The target was the C-terminal domain-containing protein of a TetR/AcrR family transcriptional regulator from Paenibacillus.

Target sequence: MDLVDSLIFEINQKLLPYTNELTGKAKEPQKFIKVLFEVIFQQRNIYKALQSAKFDHVILDCLNEMMLSTAHDKSDENVYRIYFKAGALYNVLLKWIQSDFAKSIDEMTKICLEVYHTPMSQE

Starting nanobody, numbered sequentially like the target: QVQLVESGGGLVQPGGSLRLSCAASGFFVVWADMYWVRQAPGKGPEWLSHMEAGDGTTKYTDSVKGRFTISRDNAKNTLYLQMNSLKPDDTAVYYCVARRLTQPNIYYWGQGTQVTVSS

All structures and outcomes described here were predicted by computation, and none was tested experimentally.

Relative to the starting nanobody, which served as the first reference, W31Y was predicted to bind about equally well. In CDR1, W31 had hydrogen-bonded to target N12 and rested against L16, T19, E65, M66, S69 and T70. Tyrosine kept the hydrogen bond and the contacts with E65, M66 and S69 but lost the others, suggesting that the full reach of tryptophan was dispensable. The edit was not kept.

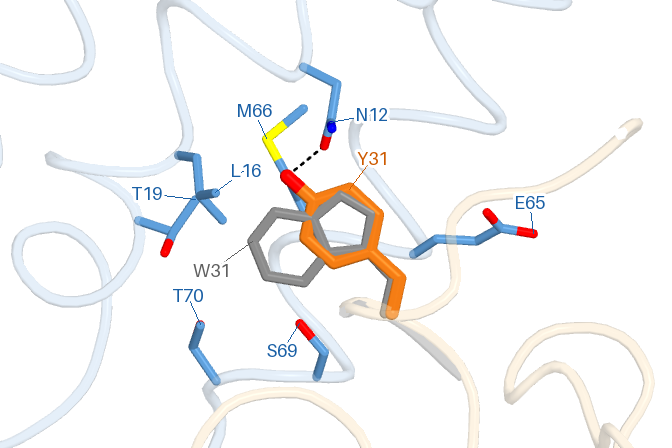
W31Y near target N12, E65, M66 and S69, with the old side chain in gray, the new one in orange and target residues in blue. Throughout, dashed lines are the polar contacts of just the one model drawn; a bond that most other predictions lack is treated as absent in the text.

The Q103R edit in CDR3 left predicted affinity essentially intact. Neither glutamine nor arginine made a lasting contact with the target, so the added positive charge apparently had no partner in this setting. The reference was unchanged.

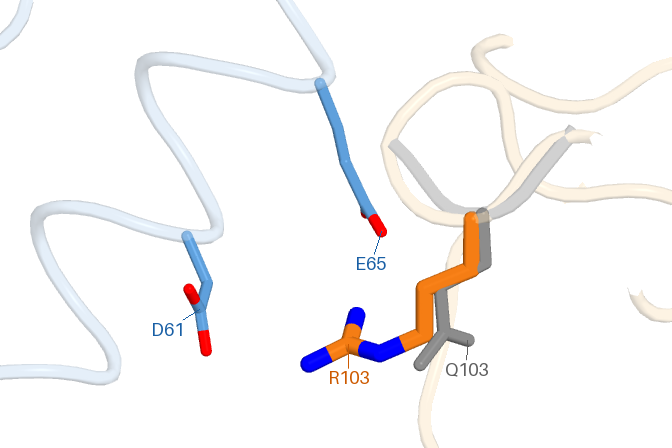
Q103R with target D61 and E65.

Predicted binding improved when F28A was combined with Q103R. In CDR1, F28 had lain against target I8, F9 and N12, whereas alanine only grazed I8 and N12. Nearby, the backbone of binder G26 gained a hydrogen bond to target D5, and binder W31 exchanged T70 for I11 and C62. R103 just reached target D61. Since Q103R alone had been neutral, the gain pointed to F28A or to the pairing, and removing the ring may have let CDR1 settle more favorably. This variant became the reference.

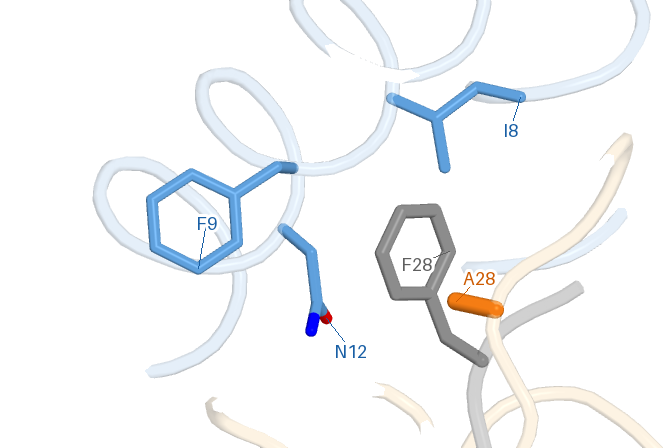
F28A with target I8, F9 and N12.

Together, A53V and T102V were predicted to destabilize the complex. Valine at position 53 in CDR2 made firmer contact with target S69. In CDR3, V102 still lay against target N64 and E65 but lacked the hydroxyl through which threonine could hydrogen-bond to E65. Binder W31 also lost contact with target I11. Placing a nonpolar group beside a carboxylate was a plausible cost, although neither edit was tested alone. Both were discarded.

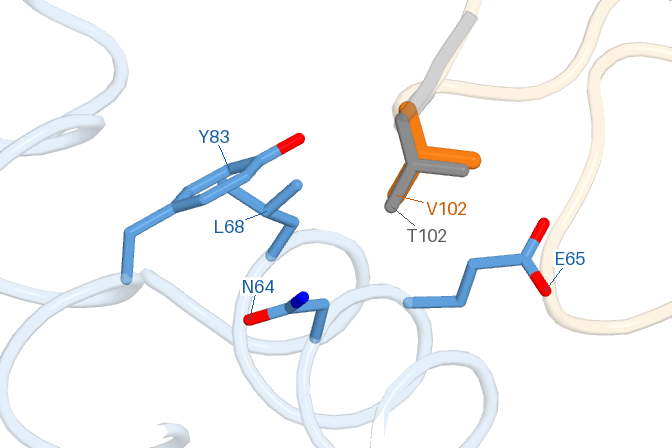
T102V with target N64, E65, L68 and Y83.

The computed outcome for W31L, compared with the reference, was a loss. Leucine retained contact with target N12, E65 and M66 but gave up I8, I11, C62 and the hydrogen bond to N12. Binder T102 also drew away from target N64. A branched aliphatic side chain probably covered this surface less well than a flat aromatic ring, and tryptophan was retained.

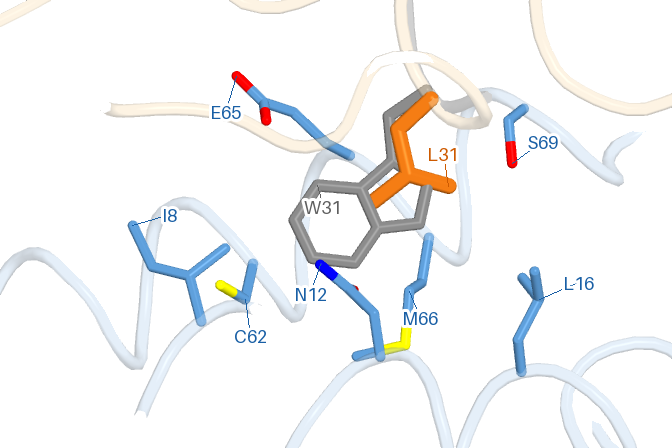
W31L with target I8, N12, C62, E65 and M66.

Against the reference, the CDR1 pair G26I and F27W was expected to bind more weakly. I26 leaned against target D5 without the backbone hydrogen bond that glycine had made. W27, like the phenylalanine before it, only skimmed the target. Binder W31 shifted from target I11 and C62 toward L16 and T19, and binder Q1 lost target M1. The added bulk appeared to rearrange the loop's contacts at the expense of a polar anchor, and the pair was rejected.

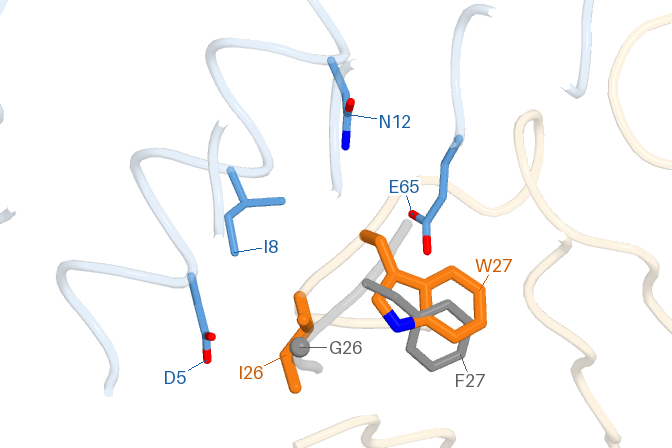
G26I and F27W with target D5, I8, N12 and E65.

The G26N and R100K edits together had little effect on modelled affinity. N26 preserved the backbone hydrogen bond to target D5. In CDR3, K100 maintained the salt bridge to target E65 and lay against that residue, although binder T102 lost its hydrogen bond to it. Conserving the backbone bond and the charge pair may have been enough to sustain the interface. The reference stayed as it was.

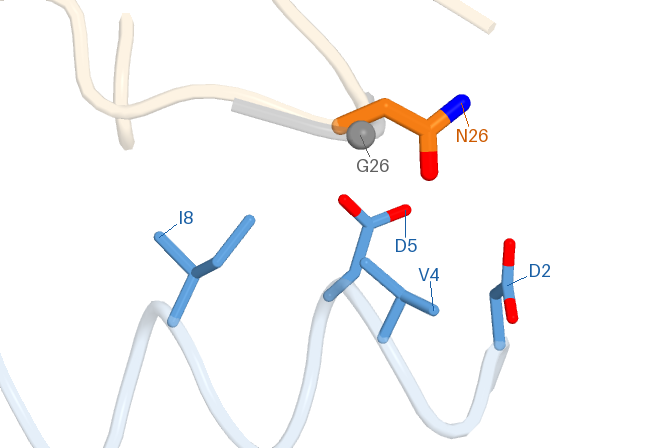
G26N with target D2, V4, D5 and I8.

With F27G and W31S, predicted binding worsened sharply. F27 had made only glancing contact with target I8 and E65, but W31 had spanned a patch that included I8, I11, N12, E65 and M66. The variant could not be placed reliably on the target, so its contacts were unknown. Removing both rings probably stripped away a central hydrophobic contact and may have loosened CDR1. Neither edit was kept.

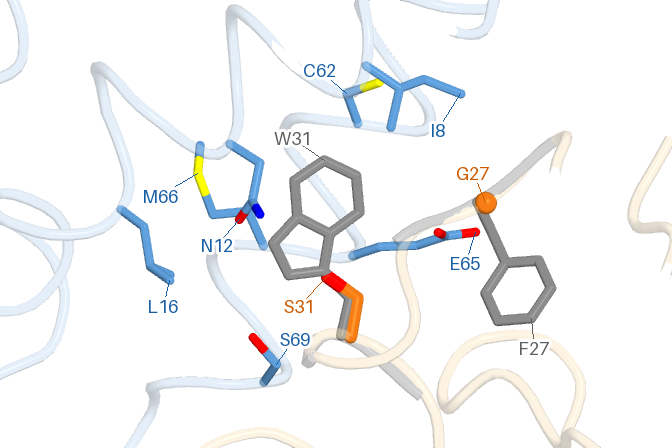
W31S and F27G, laid onto the earlier design's pose, with target I8, N12, E65 and M66.

The combination of G26P and G54P was strongly destabilizing to the modelled complex. G26 had bonded to target D5 through its backbone, and G54 in CDR2 had brushed target S69. No dependable binding arrangement emerged for the variant. Proline lacks a backbone NH and excludes many conformations open to glycine, so either edit could have distorted its loop. Both glycines were retained.

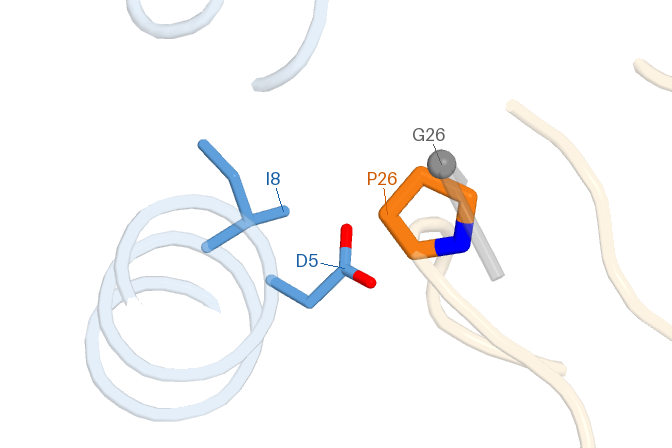
G26P with target D5 and I8.

For G26Q, the predicted result against the reference was a gain. Glutamine preserved the backbone hydrogen bond to target D5 and added a side-chain bond to the same residue, while binder Q1 lost contact with target M1. Its amide, carried one methylene farther out than that of asparagine, apparently had the reach to engage this acidic site. The variant became the new reference.

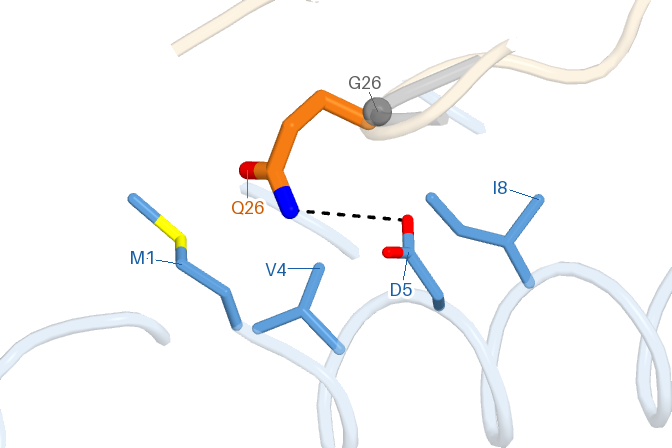
G26Q with target M1, V4, D5 and I8.

Compared with that reference, W31F with N105D was predicted to bind better. Phenylalanine kept target E65, M66 and S69, gained I11, and relinquished I8, C62 and the hydrogen bond to N12. Target N12 instead bonded to the binder's framework, through N77 and the backbone of N74, and binder R100 settled against target E65. Position 105 in CDR3 stayed clear of the target before and after. The smaller ring may have freed N12 for its new partners, but an indirect contribution from N105D could not be excluded. Both edits were carried forward.

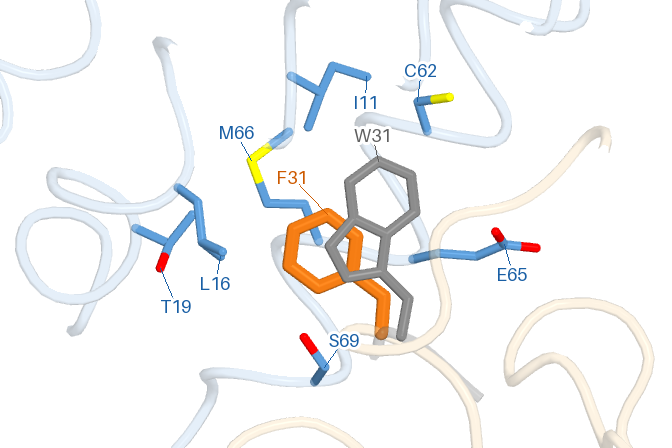
W31F with target I11, E65, M66 and S69.

The F31Y edit severely compromised predicted affinity. Tyrosine still met target E65, M66 and S69 but exchanged I11 for N12 and L16. The bonds from binder N74 and N77 to target N12 disappeared, as did one from binder Q26 to target D2. Tyrosine had been an adequate substitute for tryptophan in the starting design, but its hydroxyl seemed incompatible with the arrangement adopted around phenylalanine. F31 was retained.

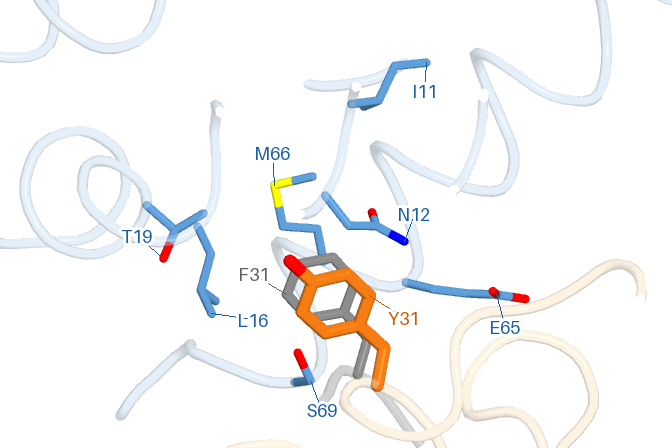
F31Y with target I11, N12, L16, E65, M66 and S69.

Modelled binding held about level with D33E and I106L. Neither position 33 in CDR1 nor position 106 in CDR3 engaged the target consistently, before or after editing. Conservative changes away from the contact surface presumably had little to alter, and they were not adopted.

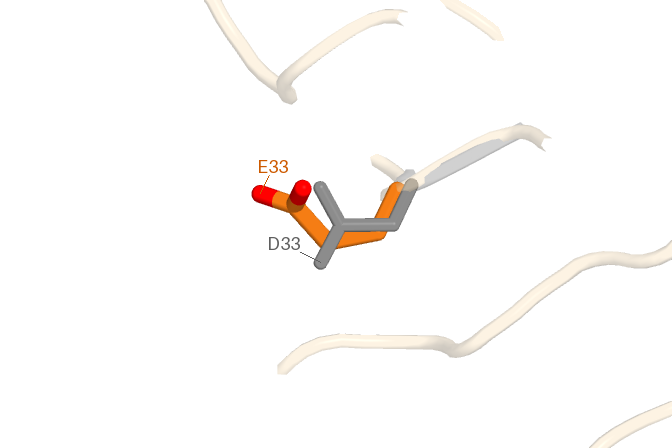
D33E, with no target residue close enough to be drawn.

F27Y together with A53N was predicted to destabilize the complex greatly. F27 had only grazed target I8, whereas Y27 lay against target E65 and hydrogen-bonded to it. N53 remained marginal, skimming target S69 and K74. Binder A28 moved closer to target I8, but binder F31 lost S69 and binder T102 lost N64. Y27 may have disturbed the residues already gathered around E65, though the contacts did not explain so large a loss. The reference was retained.

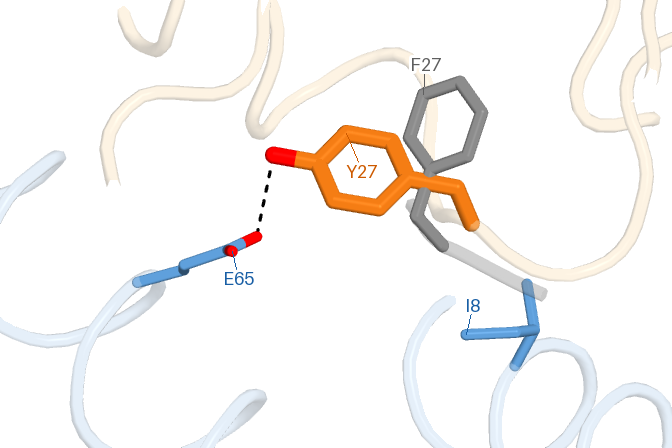
F27Y with target I8 and E65.

With the reference as the point of comparison, A28W and R103E gave a large predicted loss. A28 had sat lightly against target I8 and N12, and R103 by this stage formed a salt bridge with target D61. The variant had no reliable placement on the target. Tryptophan may have crowded CDR1, and glutamate would be expected to repel D61, but their effects could not be separated. Both edits were discarded.

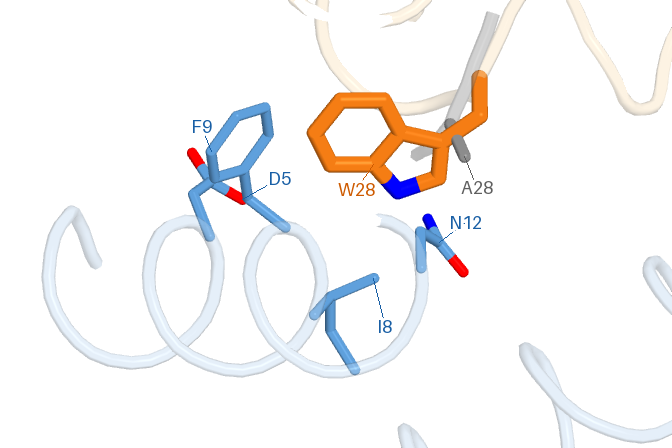
A28W with target D5, I8, F9 and N12.

The best design overall carried G26Q, F28A, W31F, Q103R and N105D, and was predicted to bind far better than the starting nanobody, with a confidently modelled interface.

Final sequence: QVQLVESGGGLVQPGGSLRLSCAASQFAVVFADMYWVRQAPGKGPEWLSHMEAGDGTTKYTDSVKGRFTISRDNAKNTLYLQMNSLKPDDTAVYYCVARRLTRPDIYYWGQGTQVTVSS

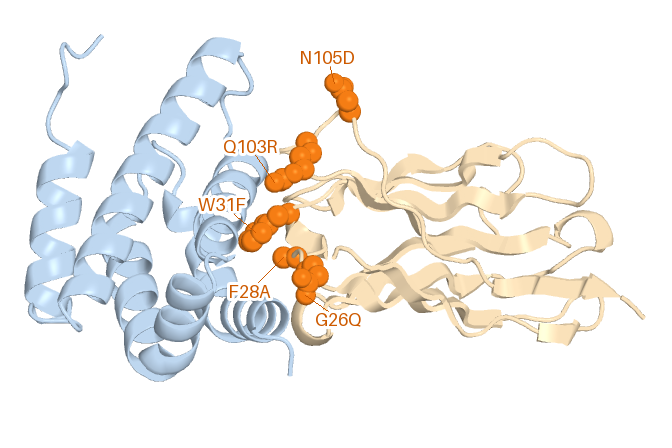
The final complex, with the target in pale blue, the binder in pale orange and side chains that differ from the start as orange spheres.

For this largely helical site, the predictions favored a compact aromatic contact surrounded by polar partners. In CDR1, F31 lay against target I11, E65, M66 and S69, with V30 against L16. Position 28 was best left small, and Q26 supplied hydrogen bonds to target D2 and D5 while resting on V4. Framework N74 and N77 bonded to target N12. In CDR3, the favored design matched the target's acidic residues with positive charges, R100 for E65 and R103 for D61, with T102 offering a hydroxyl to E65 and L101 covering L68 and S69.

The predictions argued against leucine at position 31, and against tyrosine there once the framework had engaged N12. Less certainly, because these edits were made in pairs, they disfavored serine at 31, bulk at 28, isoleucine or proline at 26, proline at 54, replacement of F27 or A53, valine at 102 and a negative charge at 103. An added contact was favored only when the surrounding interface could accommodate it.